# Substitutions in a nanobody against an Aeropyrum pernix CARDB protein

The target is a CARDB domain-containing protein from Aeropyrum pernix, possibly a single domain of it. The site combines a largely hydrophobic patch of strands with a neighbouring loop that carries polar and acidic side chains.

Target sequence: MTVPANSTATVEVPTAPDQAISVVSATVSGGSTTSVQSTVVDLGKIVVTLSNTGASDETVTLTVEAVVVLYSAFGKKEKTIRF

Starting nanobody (VHH, 125 residues): QVQLQESGGGLVQAGGSLRLSCAASGGSISDYAIGWFRQAPGKEREFVAASRSSGGSTYYADSVRGRFTISRDNAKNTVYLEMNSLKPEDTAVYYCAAGLEGIQYVDDEDDYLFWGQGTQVTVSS

Computed backbone of the complex, before any changes:
Amino acid sequence: MTVPANSTATVEVPTAPDQAISVVSATVSGGSTTSVQSTVVDLGKIVVTLSNTGASDETVTLTVEAVVVLYSAFGKKEKTIRF
Amino acid sequence: QVQLQESGGGLVQAGGSLRLSCAASGGSISDYAIGWFRQAPGKEREFVAASRSSGGSTYYADSVRGRFTISRDNAKNTVYLEMNSLKPEDTAVYYCAAGLEGIQYVDDEDDYLFWGQGTQVTVSS
Repeated sequence: MTVPANSTATVEVPTAPDQAISVVSATVSGGSTTSVQSTVVDLGKIVVTLSNTGASDETVTLTVEAVVVLYSAFGKKEKTIRF
Repeated sequence: QVQLQESGGGLVQAGGSLRLSCAASGGSISDYAIGWFRQAPGKEREFVAASRSSGGSTYYADSVRGRFTISRDNAKNTVYLEMNSLKPEDTAVYYCAAGLEGIQYVDDEDDYLFWGQGTQVTVSS
């Protein structure tokens, strides 16, 4: 995705509305002045805000790792998945 | 959370066709990426096909491309795998799985959360 110079952009990563999910990491590659400003878990999505403080537009790749809680008869299980 | 139940497996002659069904309950298939995987005796489980809900994108392993078709019926909350031109090497237990819609790699079983029990497909020569 492209983040314009001196601006922010939001990325919505679709999940599922009834899953308990926690972000472990959100990382950006492919740029030098663009970084993750925030992550928010919303209903059915993870919302990531990227900030480019540089003078040039940057095209970057976002990777999000998150933990999903799964329930069974014997308790809960956590699984890390990649977006 | 969603539960998945495969059906439609069986014995078929080489060159024949089968259609597998993956019926979902406890959630809507429209919220999930759905994948088919298979495991032959003594082998690791391998990717077969996947369908994303958004955009309708479909994905196939090279070994099945052109022979297998994945499709969705949202009204029946069911995903299908239509298998044509079957070969003995397609013999395996076939599993359907559900992953969150945004998962990065639809062909990686580690990114899928919910799994069916499997249905046996046997292709005789």

Numbering is sequential along each chain and follows no antibody scheme. All structures and binding effects here are computed rather than measured.

At the start, the binder's CDR3 covers the target's Val68, Leu70, Ile81 and Phe83, while CDR1 meets the target loop at Ala16 and Pro17. Each candidate is built on the best design so far, the incumbent, and compared with it.

## 1. Q104T

The Q104T variant is predicted to bind the target less tightly than the incumbent. In CDR3, Gln104 makes a backbone-to-backbone hydrogen bond with target Arg82 and rests against Phe83. With threonine, the complex cannot be modelled reliably. A shorter, β-branched side chain may lose that packing or disturb the backbone pairing. Gln104 stays.

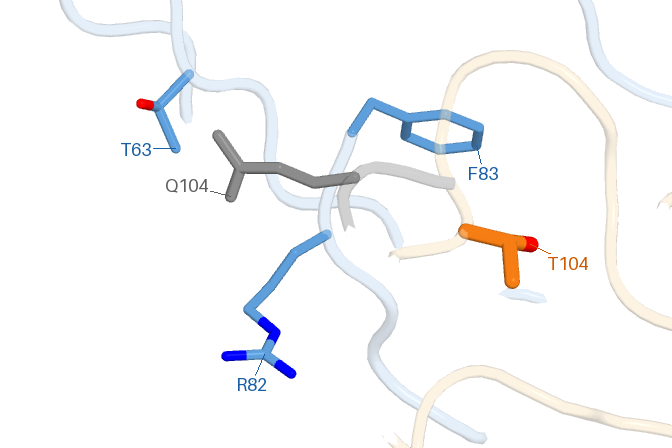
Q104T laid onto the earlier design's pose, with the old side chain gray, the new one orange, and target Thr63, Arg82 and Phe83 blue. Only one of the repeated predictions is pictured each time, with dashes for its possible hydrogen bonds; the text counts only contacts that most of the models share.

## 2. Y105D

The predicted effect of Y105D on binding, judged against the incumbent, is a reduction. Tyr105 in CDR3 only grazes target Arg82. An aspartate could in principle pair with that arginine, but the variant has no dependable docking. So slight a contact does not explain the loss, and the tyrosine, which is retained, may instead support the shape of CDR3.

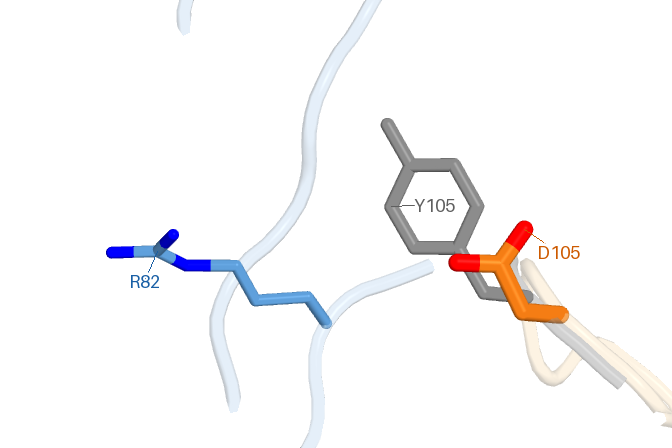
Y105D beside target Arg82.

## 3. E101M/F114K

E101M/F114K is expected to render the binder far less potent at binding than the incumbent. In CDR3, Glu101 lies against target Pro14, and Phe114 against target Gln19 and Leu70. The variant cannot be placed with confidence. Putting a charged lysine beside a leucine is a plausible cost, though its effect cannot be separated from the methionine's. Neither is kept.

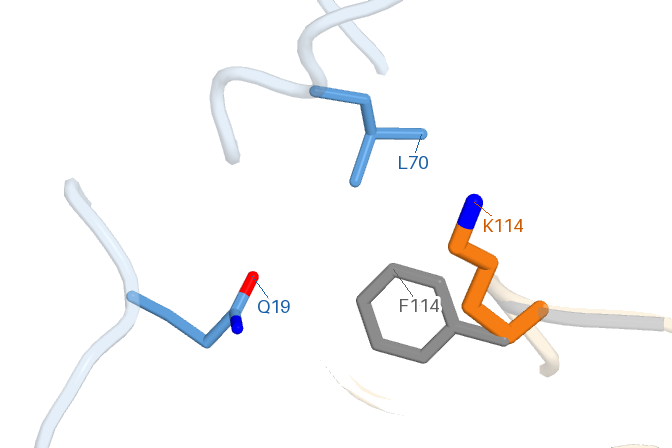
F114K laid onto the earlier design's pose, with target Gln19 and Leu70.

## 4. F114L

The F114L variant is computed to bind far less tightly than the incumbent. Leucine keeps this CDR3 position hydrophobic, yet no reliable complex emerges. The inference is that the surface formed by target Gln19 and Leu70 needs the reach or flat face of the ring, and hydrophobicity alone is not enough. Phe114 stays.

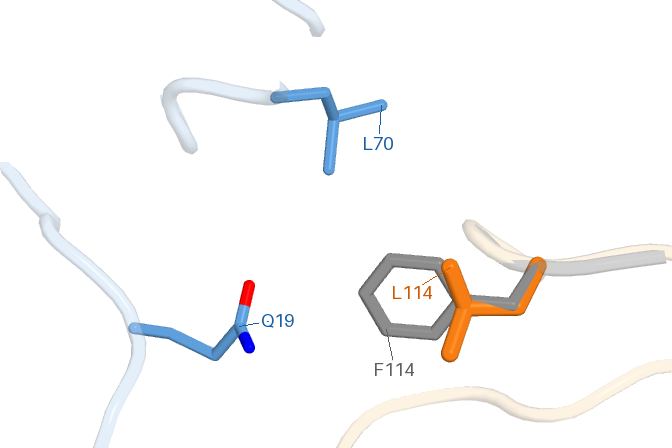
F114L laid onto the earlier design's pose, near target Gln19 and Leu70.

## 5. A33L

The modelled effect of A33L on binding, relative to the incumbent, is an improvement. Neither alanine nor leucine at this CDR1 position keeps steady contact with the target. However, the adjacent Tyr32 now packs against target Asp18 and Gln19, while the binder's Leu113 loses its contact with target Lys79.

The benefit is probably indirect, with the larger side chain filling space within the nanobody and adjusting how CDR1 meets the target loop. This candidate becomes the incumbent.

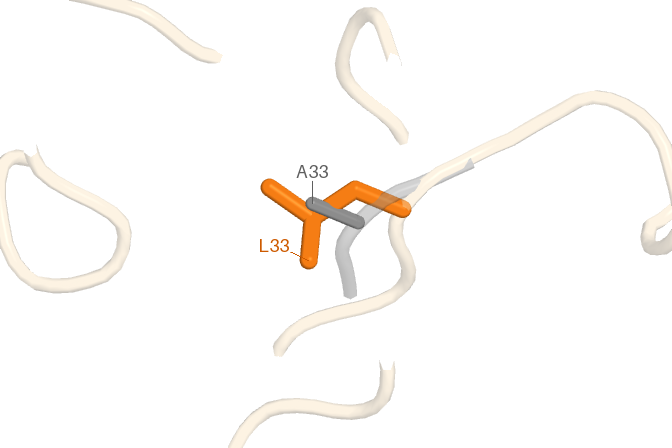
A33L, with no target residue close enough to be drawn.

## 6. Y112N

Y112N is predicted to leave the binder far less potent at binding than the incumbent. Tyr112 in CDR3 hydrogen-bonds to target Lys79 through its backbone, which asparagine could also do, yet the variant's placement is uncertain. That contact does not account for the loss. The ring may help hold this stretch of CDR3 in position, and it is retained.

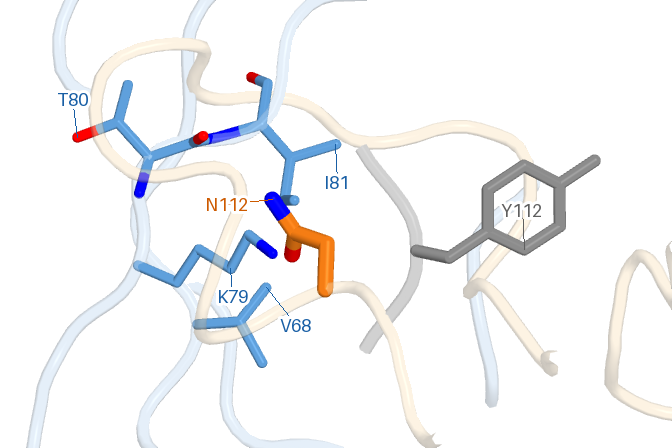
Y112N laid onto the earlier design's pose, with target Val68, Lys79, Thr80 and Ile81.

## 7. G102A

The G102A variant is expected to bind far less tightly than the incumbent. Gly102 in CDR3 forms a main-chain hydrogen bond with the backbone of target Pro14, and with alanine there is no trustworthy model of the complex. Glycine allows a close approach and backbone angles that other residues disfavor, so even a methyl group may be too much here. Gly102 stays.

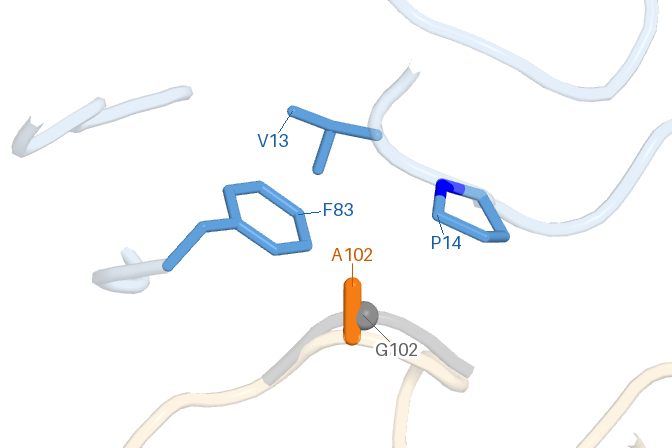
G102A beside target Val13, Pro14 and Phe83.

## 8. G99A/L100F

The computed effect of G99A/L100F on binding, judged against the incumbent, is an improvement. Position 99 in CDR3 has no steady target contact before or after. Leu100 touches target Thr15, Ala16 and Phe83, and Phe100 keeps these while also reaching Gln19, Ile21 and Val68. The ring appears to fill a hydrophobic recess between the target's loop and strands.

Elsewhere, the binder's framework Gln1 gains a hydrogen bond to the backbone of target Val69 and packing against Leu70, and binder Leu113 regains target Lys79. In exchange, binder Tyr32 loses its hydrogen bond and packing with target Gln19, and binder Gln104 loses its backbone bond to target Arg82. Phenylalanine offers the more visible explanation, but neither substitution is isolated. Both pass into the new incumbent.

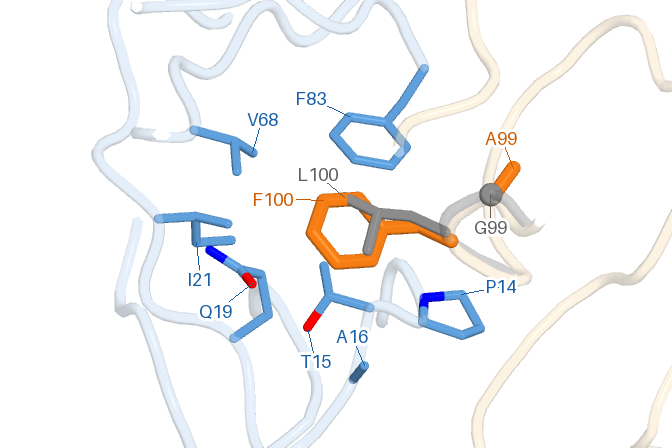
G99A/L100F with target Pro14, Thr15, Ala16, Gln19, Ile21, Val68 and Phe83.

## 9. G102A/I103L

G102A/I103L is predicted to make the binder far less potent at binding than the incumbent. In CDR3, Ala102 touches target Pro14 and Phe83 but lacks glycine's backbone hydrogen bond to Pro14. Ile103 only brushes target Ile81, Arg82 and Phe83, and Leu103 makes no lasting contact. Binder Phe114 gains target Gln19, but binder Gln1 loses its bond to the backbone of target Tyr71, and binder Leu113 leaves target Val68.

G102A alone is already very costly in candidate 7, so it may suffice to explain this result, with added packing a poor trade for the backbone bond. Both substitutions are dropped.

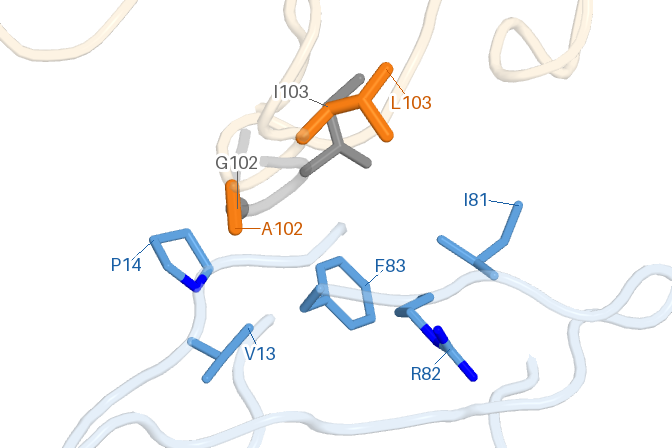
G102A/I103L with target Val13, Pro14, Ile81, Arg82 and Phe83.

## 10. D31Y

The D31Y variant is modelled as binding more tightly than the incumbent. Asp31 in CDR1 touches target Pro17 but puts its negative charge close to that of target Asp18. Tyrosine is neutral and spreads across Ala16, Pro17 and Asp18 of the same loop. The backbone of binder Ser28 also gains a hydrogen bond to Asp18, and binder Phe114 picks up target Gln19, while binder Glu101 loses target Pro14.

Relief of charge repulsion and broader packing probably both contribute, since aromatic rings sit well against proline. This candidate becomes the incumbent.

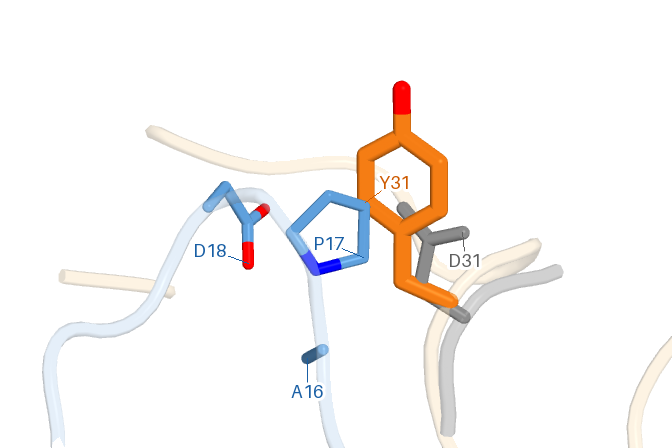
D31Y beside target Ala16, Pro17 and Asp18.

## 11. Y32F/F100N

The predicted effect of Y32F/F100N on binding, relative to the incumbent, is a large reduction. Tyr32 in CDR1 lies against target Ala16 and Asp18 and hydrogen-bonds to the latter, while Phe100 in CDR3 occupies the recess. The variant yields no reliable binding geometry. Removing the hydroxyl and placing a small polar amide among hydrophobic residues could each be costly, and this pair does not distinguish them. Neither is kept.

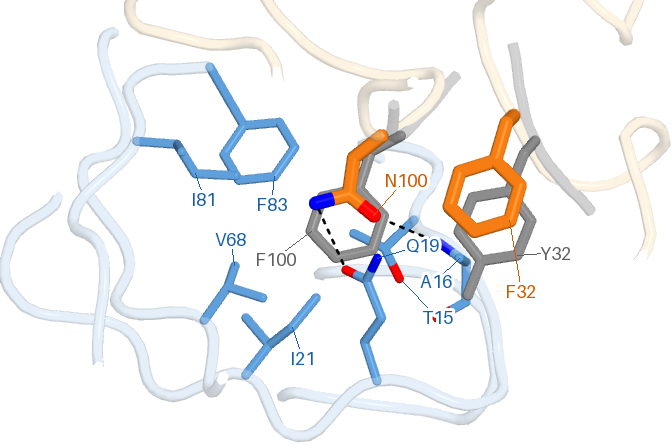
Y32F/F100N with target Thr15, Ala16, Gln19, Ile21, Val68, Ile81 and Phe83.

## 12. Y32F

Y32F alone is expected to render the binder far less potent at binding than the incumbent. Phe32 still touches target Ala16 but loses both the hydrogen bond and the packing with Asp18. The binder's Ser28 and Tyr31 also let go of Asp18, and its Phe114 leaves target Gln19. Renewed contacts from binder Glu101 to target Pro14, and from the binder's Tyr112 backbone to target Lys79, do not compensate.

Only a hydroxyl has been removed, which suggests that its bond to the target aspartate organizes much of the CDR1 contact. Tyr32 stays.

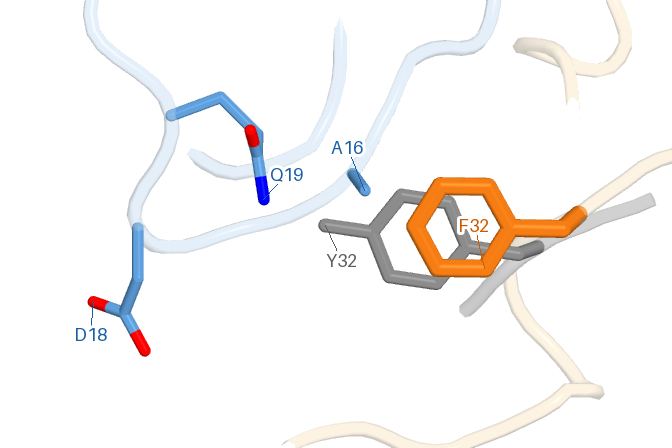
Y32F beside target Ala16, Asp18 and Gln19.

## 13. S28N

The S28N variant is predicted to bind about as tightly as the incumbent. Serine and asparagine at this CDR1 position make the same backbone hydrogen bond to target Asp18, which is probably why exchanging one small polar side chain for another matters little. The incumbent keeps Ser28.

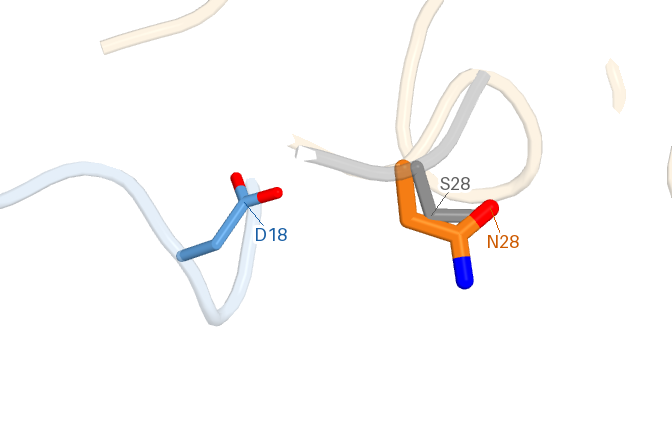
S28N beside target Asp18.

## 14. F100Y

The computed effect of F100Y on binding, judged against the incumbent, is a large reduction. Tyr100 in CDR3 touches the same target residues as phenylalanine, and binder Glu101 regains target Pro14. However, binder Gln1 loses its hydrogen bond to target Gln19, and binder Ser28 and Tyr31 lose target Asp18.

The recess may offer neither room nor a good partner for a hydroxyl, so that accommodating it shifts the binder against the target loop. Phe100 is retained.

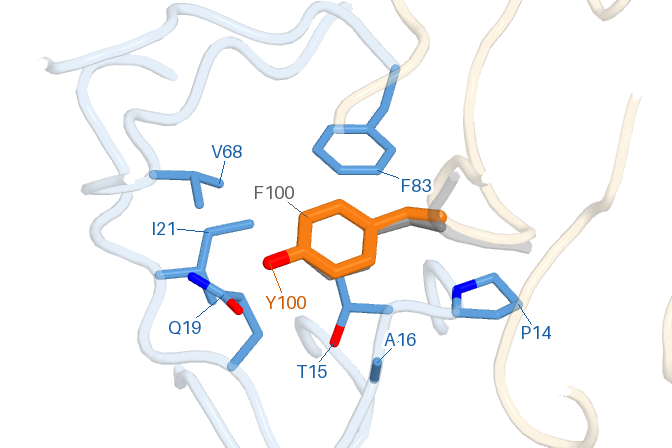
F100Y with target Pro14, Thr15, Ala16, Gln19, Ile21, Val68 and Phe83.

## 15. Y31I/I103L

Y31I/I103L is predicted to leave the binder far less potent at binding than the incumbent. In CDR1, Ile31 reaches only target Ala16, giving up tyrosine's contacts with Pro17 and Asp18. In CDR3, Leu103 remains peripheral, like isoleucine. Binder Gln1 loses its hydrogen bonds to target Gln19 and Val69 and its packing with Leu70, although binder Glu101 and Tyr112 regain target Pro14 and Lys79, respectively.

Poorer coverage of the target loop is a reasonable explanation, but I103L is not tested alone and may share the cost. Neither is kept.

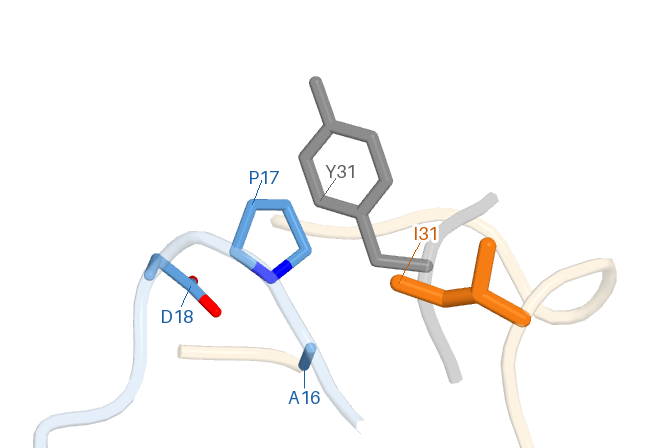
Y31I beside target Ala16, Pro17 and Asp18.

## 16. F100L/F114I

The F100L/F114I variant is expected to bind far less tightly than the incumbent. It removes the CDR3 rings that fill the recess and cover target Gln19 and Leu70, and no convincing complex is obtained. Leucine at position 100 supports docking in the starting design, whereas F114L alone does not, so suspicion falls more on position 114, without proof. Both phenylalanines stay.

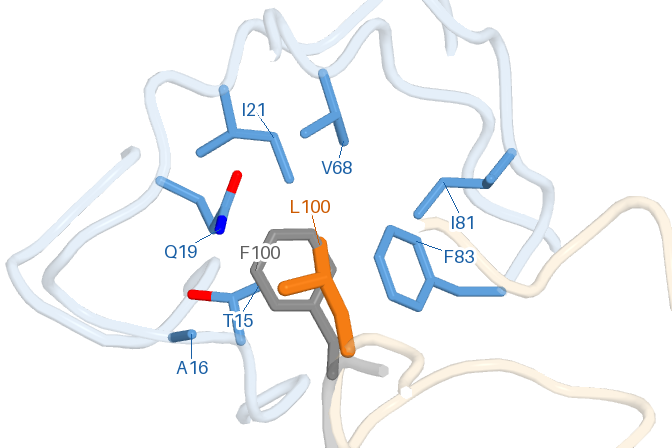
F100L with target Thr15, Ala16, Gln19, Ile21, Val68, Ile81 and Phe83.

## The final design

The best design is candidate 10, carrying D31Y/A33L/G99A/L100F. It is predicted to bind far better than the starting nanobody, and its interface is modelled with confidence.

Final sequence: QVQLQESGGGLVQAGGSLRLSCAASGGSISYYLIGWFRQAPGKEREFVAASRSSGGSTYYADSVRGRFTISRDNAKNTVYLEMNSLKPEDTAVYYCAAAFEGIQYVDDEDDYLFWGQGTQVTVSS

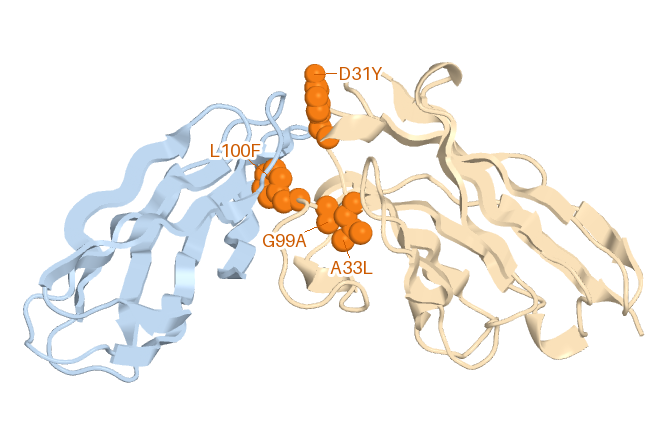
The final complex, with the target pale blue, the binder pale orange, and side chains that differ from the start as orange spheres.

## What this target wants from a binder

On the target's hydrophobic patch, the predictions favor large nonpolar side chains from CDR3. Binder Phe100, introduced together with Ala99, fills the recess by target Ile21, Val68 and Phe83, and binder Phe114 covers target Gln19 and Leu70. The binder's Leu113 and Gln1 extend this surface, though neither is varied.

At the target's Ala16, Pro17 and Asp18, they favor tyrosines from CDR1: a broad, uncharged ring at position 31 and a hydrogen-bonding hydroxyl at 32, apparently supported by leucine at 33. Among the binder's backbone contacts, position 28 accepts serine or asparagine, while 102 favors glycine.

The predictions argue against an acid beside target Asp18, added polarity at binder position 100, loss of the ring at 114 and loss of the hydroxyl at 32. They also advise care with the binder's Gln104, Tyr105 and Tyr112, whose replacement is costly even though their side chains make little contact with the target.